The target is peptide deformylase from the Parcubacteria group: MTLDIKKDLKFLRKKSEEVKEVNEEVKSLISDMMETMIENNGIGLAAPQVGHFKRIILIQFDEEILSLINPVIIKKGIETDVMEEGCLSVPEYYQPVRRATKLSVKGWGKEGQRIELNLKGMEARIFQHELDHLNGVIIIDHLPLKEKIKRFITASCKK

The starting design is an 84-residue minibinder: QPLTPQEAEEAEEVEILPPLLRFFAVKYPGLREVVRRVLEDREAQLRFVRRYRKKYGRLRFRGGGMSEEEAEFLLEFLEEQAAQ

Predicted complex (target, then binder):
Amino acid sequence: MTLDIKKDLKFLRKKSEEVKEVNEEVKSLISDMMETMIENNGIGLAAPQVGHFKRIILIQFDEEILSLINPVIIKKGIETDVMEEGCLSVPEYYQPVRRATKLSVKGWGKEGQRIELNLKGMEARIFQHELDHLNGVIIIDHLPLKEKIKRFITASCKK
Amino acid sequence: QPLTPQEAEEAEEVEILPPLLRFFAVKYPGLREVVRRVLEDREAQLRFVRRYRKKYGRLRFRGGGMSEEEAEFLLEFLEEQAAQ
């Protein structure tokens, strides 16, 4: 069944817990997340965005939607780029976010299999975006306080 | 050094398009072949970005995906490409 997307920032600040076992509850949640992502035309989704504080993400990867349980970055490339990012849970808000352009990552698949991948470009960006949600980090957290204040002043003046 | 500022922005926006296109091949399996063709056709990708800019402004990365209206816009574009 499709799940509601959480938009309460205070709720989204909670850190998600590691999945200890890939049981039927976890598989059912991944199935519901998959359906939710497809219905909402998503290219990434994290479990806390649908009200479950488990370390599970979905990402558009190559020609499929890949599920990753307990995802971690093994190696982060030195090269970065900056791109404006939005989020389903923070509608109509965009900001510049610096991300690594290459990653090596690992996690578990929904069948309990080990997954290890090398990600580049937008796939690396999508992964990092979704991993932030598991740590209670949303896109506004990537701005220094001074820049957050500057954006507030600019928005109030309607430049 | 041939790119104007707008051309540089369009090139960046084209880089956002592949995961959106690949998602559509998942959601709409009948579009899989046209998606693969467009992924190999930079001119088609630029045409999409330019049409998108006229209606919505710059194509931007939405970690959660597209609005329903934006998805309909991309679907219509892909259906046009499939008819060619």

The site combines a hydrophobic patch on the target (I43, M122 and I126) with polar surroundings that include N41, Q60, E84 and H129. The binder covers it with helix 1, which carries P19, F23 and K27, and with a loop that carries R60, F61 and M66. All structures and binding effects here are predictions from modelled interfaces, not measurements. Each round mutates the baseline, meaning the best design so far.

Round 1 makes E15D/L20M in helix 1, and the variant is predicted to bind far less avidly than the baseline. Binder position 15 only grazes target M122 with either acid. L20 rests against target I43, whereas methionine hardly reaches it, and binder F23 picks up that contact. Looser packing or aspartate's poor helix propensity could be responsible, but the pair cannot be separated.

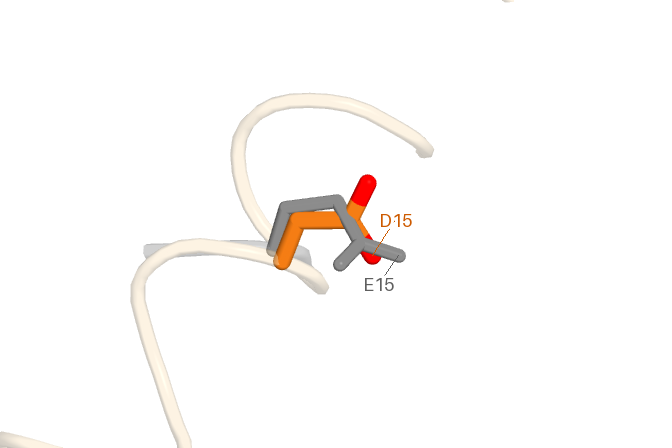
E15D, with no target residue near enough to draw; in the close-ups, old side chains are gray, new ones orange and target residues blue. These views use one predicted model apiece and draw its polar contacts as dashes; the discussion ignores those that don't recur across predictions.

Should the binder carry F61H, as in round 2, its predicted affinity falls steeply. F61 sits in the loop against target I43, E85, M122, R125, I126 and H129, with a backbone hydrogen bond to G86. The histidine variant cannot be placed reliably. I suspect a smaller, polar ring is a poor match for this largely hydrophobic pocket.

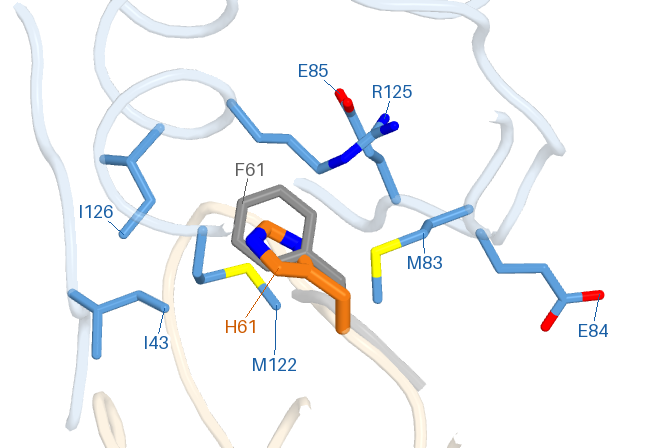
F61H among target I43, M122, R125 and I126.

Round 3 tries G63A, which according to the prediction binds better than the baseline. The loop glycine only brushes target I43, G44, G86, H129 and E130. Alanine packs against H129, and its backbone hydrogen-bonds to those of I43 and G44. The methyl probably fills a small space while steadying the loop in a shape suited to backbone pairing. G63A joins the baseline.

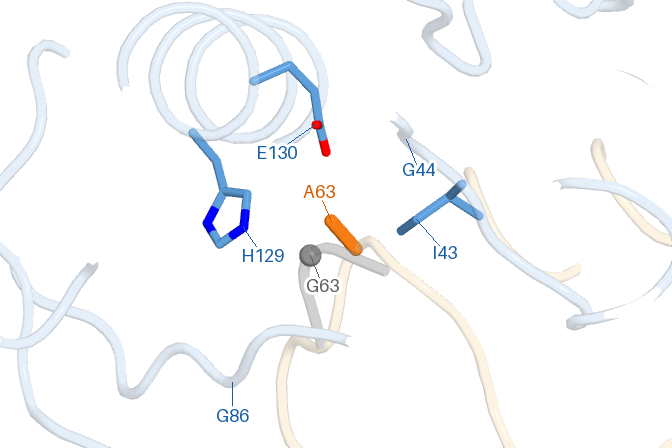
G63A with target I43, G44, G86, H129 and E130.

In round 4, R60L/M66I in the loop is expected to lower affinity sharply. Binder R60 forms a salt bridge with target E84 and leans on Y94, while M66 makes a backbone hydrogen bond to target N40 and packs on N41. No dependable pose emerges for the variant. Leucine cannot form the salt bridge, a plausible cost, though this round does not isolate it.

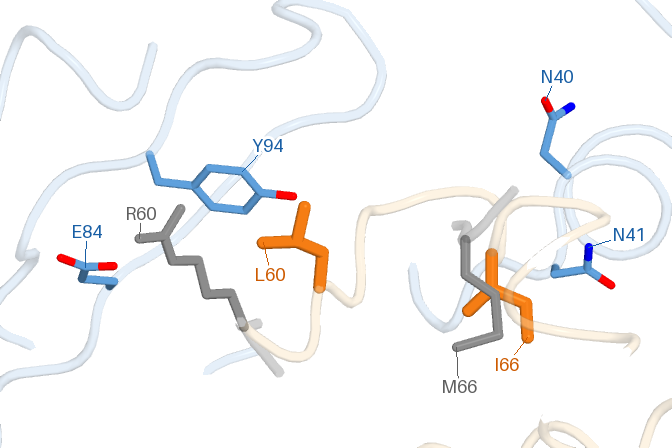
R60L/M66I laid onto the earlier design's pose, beside target N40, N41, E84 and Y94.

Following E12A/K27R in round 5, computed affinity decreases relative to the baseline. Alanine gives up the faint contact of binder E12 with target V82 and M83. Farther along helix 1, arginine keeps the lysine's packing on target I38 and hydrogen bond to N41, but loses the bond to the I38 backbone in this model. Either change could contribute.

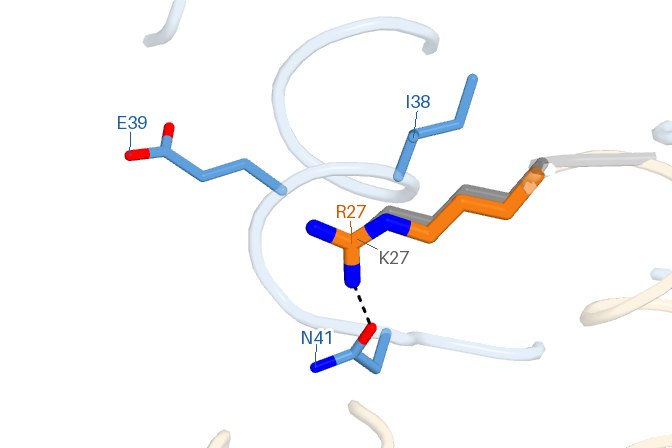
K27R beside target I38, E39 and N41.

Round 6 changes the binder by E12R/F61N, and what follows is severe predicted impairment. The variant has no convincing placement on the target. E12R reverses a charge at the interface edge, while F61N puts a small amide where the phenyl ring was. Given the result with histidine, the latter is my main suspect.

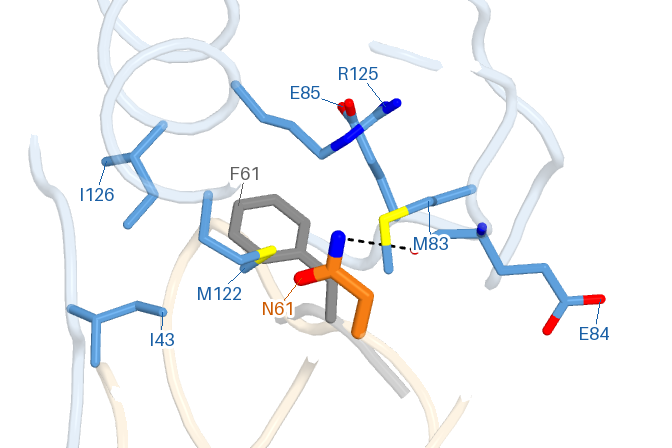
F61N among target I43, M122, R125 and I126.

The R58V/F61M variant of round 7 is expected to bind less avidly than the baseline. Neither residue at binder loop position 58 holds a steady contact. M61 retains target E85, M122 and R125 and the backbone bond to G86, but loses I43 and I126. Binder M66 gains a backbone bond to target N41. Methionine seems hydrophobic enough to occupy the pocket without filling it as the ring does, though R58V may share the cost.

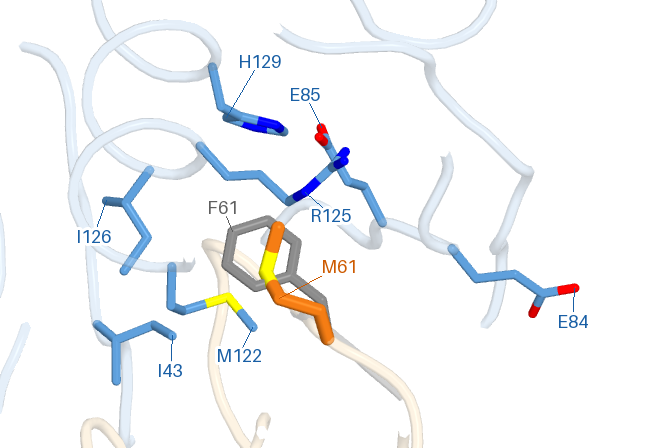
F61M among target I43, E85, M122, R125 and I126.

With K27E/F61H in round 8, the binder's modelled affinity drops a long way. Again the pose is unresolved. Glutamate cannot donate the hydrogen bonds that K27 gives target I38 and N41, but F61H was already very damaging alone, so we learn little about position 27.

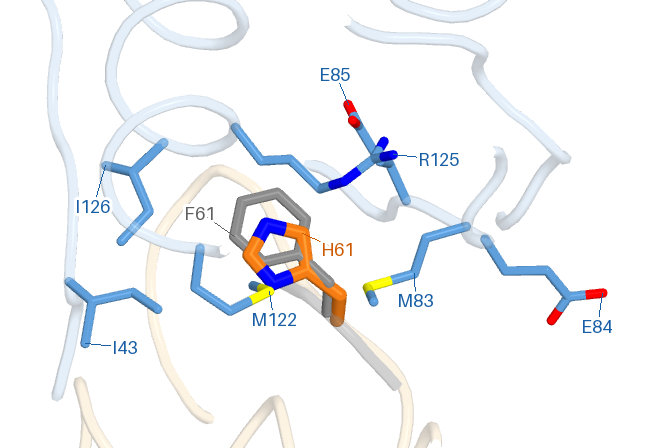
F61H laid onto the earlier design's pose, near target I43, M122 and I126.

Round 9 tests M66A, predicted to bind much worse than the baseline. The binder loop's backbone bond shifts from target N40 to N41, and packing against N41 disappears. Binder V26 also loses target E64. I infer that position 66 needs some side-chain bulk to keep this region seated, even though its hydrogen bonding runs through the backbone.

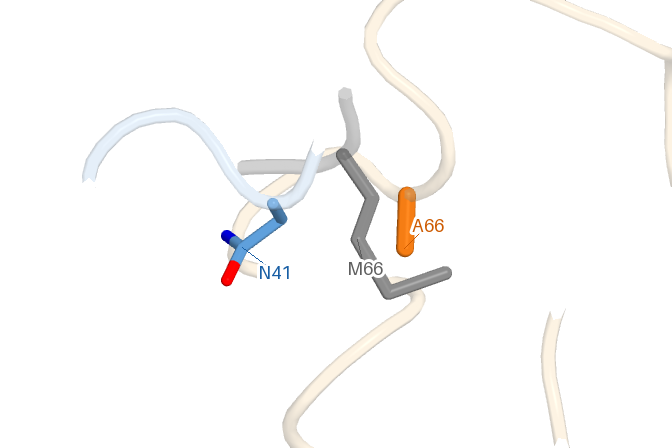
M66A beside target N41.

P19F/A63S, in round 10, is expected to reduce affinity greatly. In helix 1, phenylalanine keeps target M122 and I126 and adds Q60 and E123, but leaves I43. S63 preserves alanine's contacts and adds hydrogen bonds to target H129 and E130. Elsewhere, gains include a salt bridge from binder R58 to target E84, while binder F23 and V26 lose target Q60 and E64, respectively. The added contacts do not explain the outcome; perhaps the ring displaces the helix, or burying the hydroxyl costs too much.

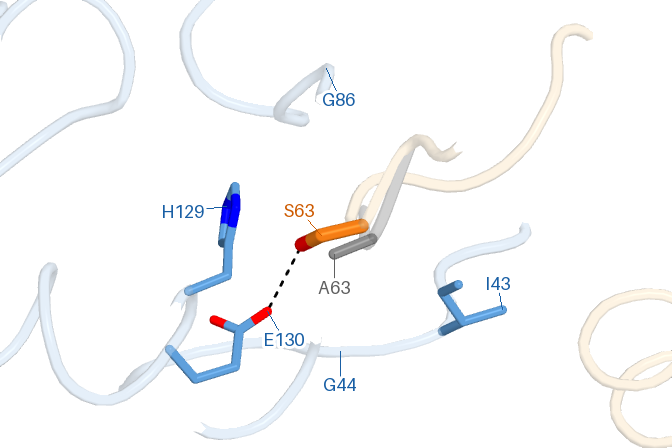
A63S with target I43, G44, H129 and E130.

After L20R/K27L in round 11, predicted affinity is far below the baseline's. The model cannot settle on a binding mode. Arginine brings a charge near hydrophobic target I43, which binder L20 only skims at this stage, and leucine cannot reproduce the hydrogen bonds of K27 to target I38 and N41. Both are plausible liabilities.

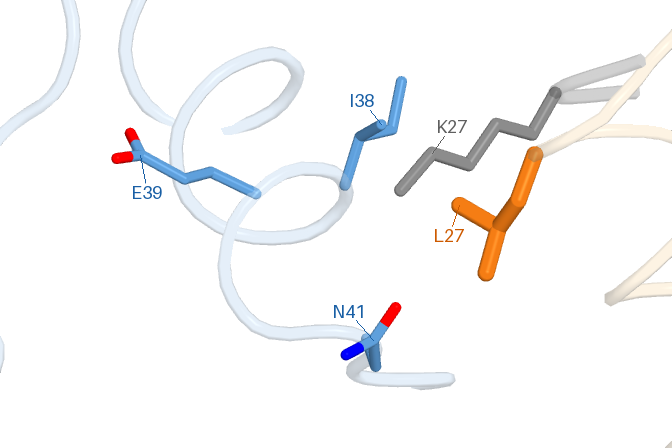
K27L beside target I38, E39 and N41.

Round 12 introduces P19L/K27R, and the computed consequence is a large loss of binding. L19 keeps target I43 and I126 but trades M122 for Q60. This time R27 preserves all the lysine's contacts, and binder R58 gains a salt bridge to target E84. That leaves little visible damage, although proline's compact ring may position helix 1 in a way leucine cannot.

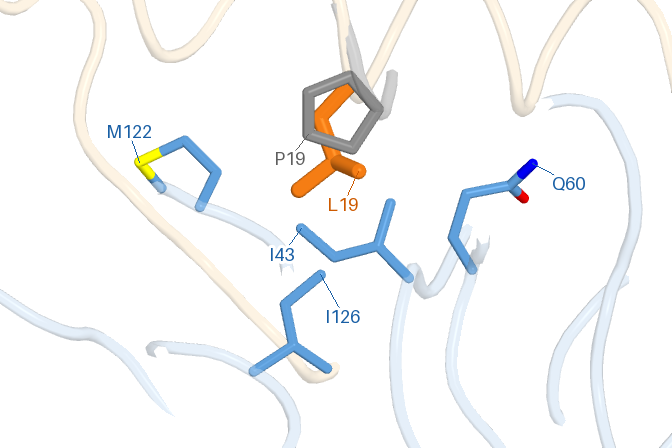
P19L among target I43, Q60, M122 and I126.

In round 13, the F23L/V26I variant is predicted to bind more avidly than the baseline. In helix 1, L23 keeps target N41 and adds G42, giving up I38, Q60 and I65. I26 keeps target E64 but loses I65. Meanwhile binder L20 packs properly on target I43, and M66 adds a backbone bond to N41. The benefit may come from the helix and loop settling better, since the mutated residues themselves mostly shed contacts. Neither earns the credit alone, and both are carried forward.

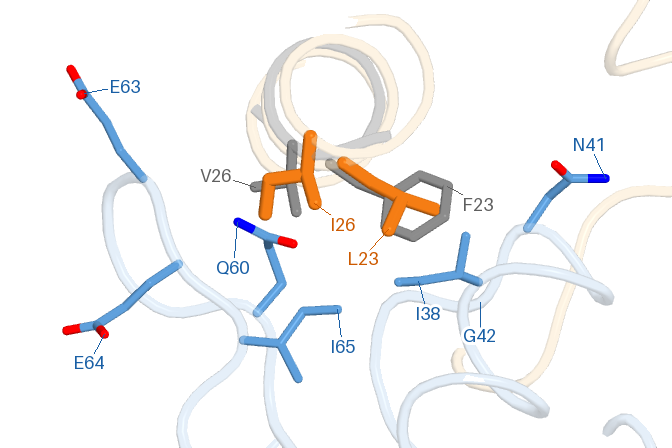
F23L/V26I with target I38, N41, G42, Q60, E64 and I65.

If the binder takes R58L, as in round 14, its affinity is predicted to fall. In the current baseline, this loop arginine forms a salt bridge with target E84, whereas leucine finds no lasting partner. Although the bridge is absent from some earlier models, a positive charge here appears useful.

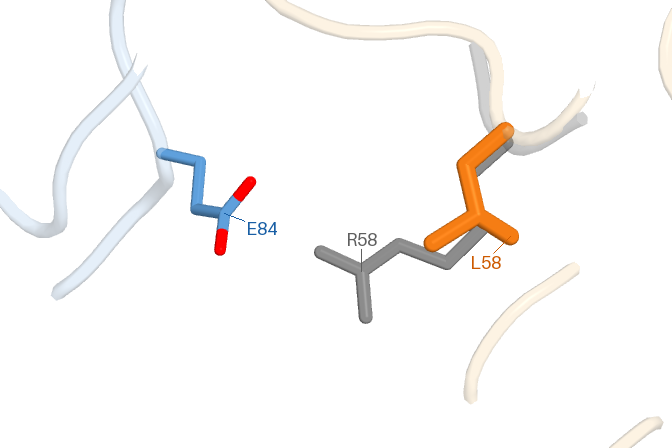
R58L near target E84.

Round 15 brings F61T/A71L, which the prediction has binding far worse than the baseline. No trustworthy pose is found. Threonine is presumably too small and polar for the pocket around target M122 and I126. Leucine could also crowd target N41, which A71 touches from binder helix 4, but its effect is not isolated.

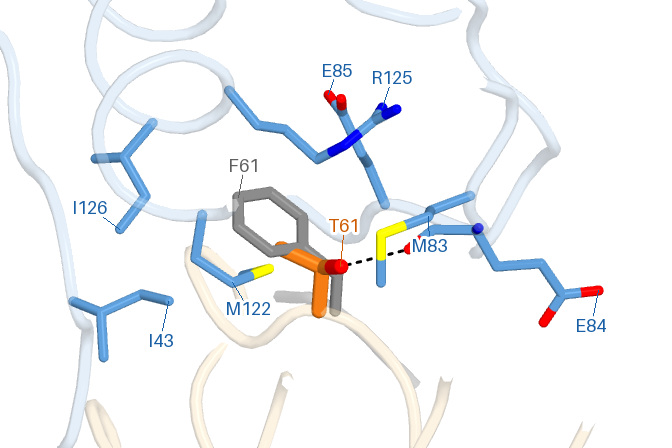
F61T among target I43, M122, R125 and I126.

P19D, in round 16, is expected to weaken binding substantially. Aspartate still touches target I43 and Q60 but loses I126, and it places a charge against a hydrophobic surface. Since the variants with phenylalanine and leucine also fared badly, charge may be only part of it, with proline's size and rigidity mattering too.

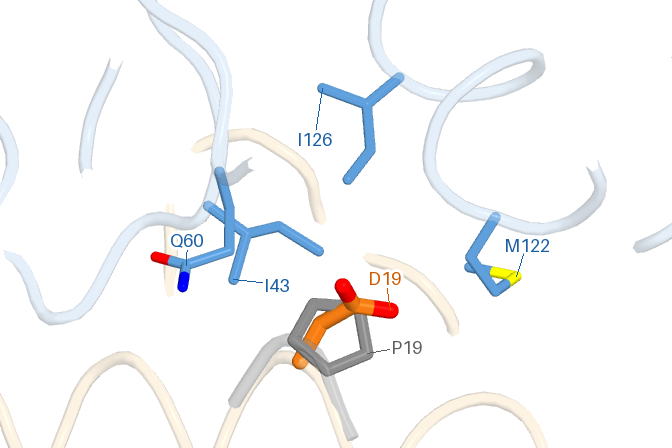
P19D among target I43, Q60, M122 and I126.

Following R22Q/K27M in round 17, modelled affinity decreases markedly. The variant's position on the target is uncertain. Binder R22 lies against target Q60 and D62, and glutamine removes its positive charge from that acidic neighbourhood. Methionine roughly matches the length of K27 but lacks the amino group that bonds to target I38 and N41. Either loss could matter.

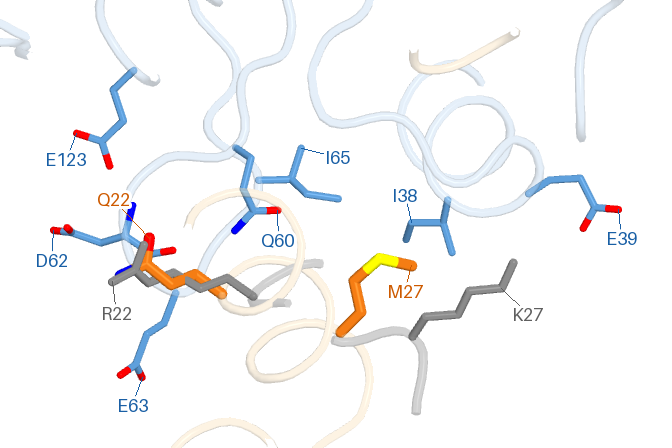
R22Q/K27M laid onto the earlier design's pose, near target I38, E39, Q60 and D62.

Round 18 changes the binder by M66I alone, with no net effect on predicted binding. Isoleucine keeps the packing on target N41 and backbone-mediated bonds to N40 and N41, losing only the backbone-to-backbone bond with N41. Unlike alanine, it seems bulky enough. This also points to R60L as the likelier problem in round 4, albeit on a different baseline. M66 stays.

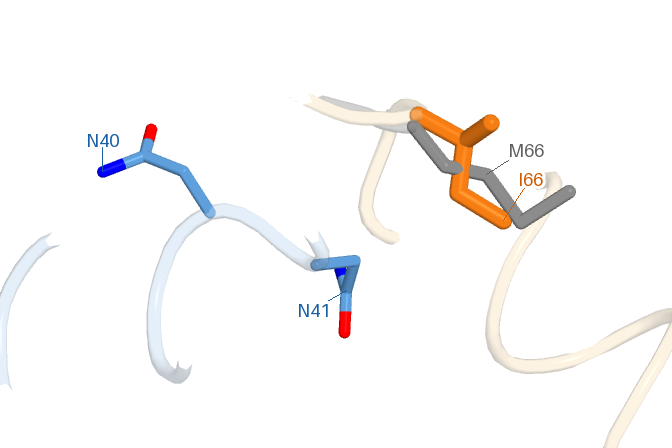
M66I beside target N40 and N41.

The best design overall carries F23L/V26I/G63A, has a confidently modelled interface, and is predicted to bind far better than the starting design: QPLTPQEAEEAEEVEILPPLLRLFAIKYPGLREVVRRVLEDREAQLRFVRRYRKKYGRLRFRAGGMSEEEAEFLLEFLEEQAAQ

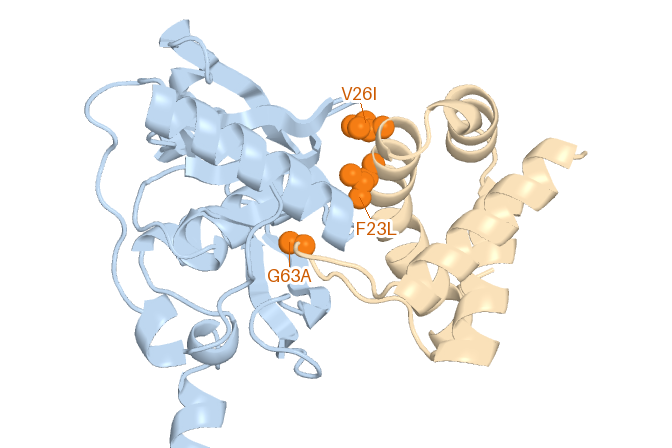
The final complex, with the target pale blue, the binder pale orange and the side chains that differ from the start as orange spheres.

For this target, the predictions favor a binder loop with phenylalanine at 61, filling the pocket around target I43, M122 and I126, and alanine at 63, where the backbone pairs with target I43 and G44. They favor a sizeable hydrophobic residue at 66, methionine or isoleucine, against target N41. Arginine at 58, and probably at 60, complements target E84.

Along binder helix 1, the preferred arrangement is proline at 19 on the hydrophobic patch, with L23 and I26 together. Lysine at 27, donating hydrogen bonds to target I38 and N41, is worth keeping, as are L20 and R22, though these were only ever changed alongside another mutation.

The predictions argue against polar or smaller residues at binder position 61, a charge and probably extra bulk at 19, trimming 66 to alanine, and removing the positive charges that face target E84. Extra contacts alone are a poor guide here, since they can accompany a large loss of predicted affinity.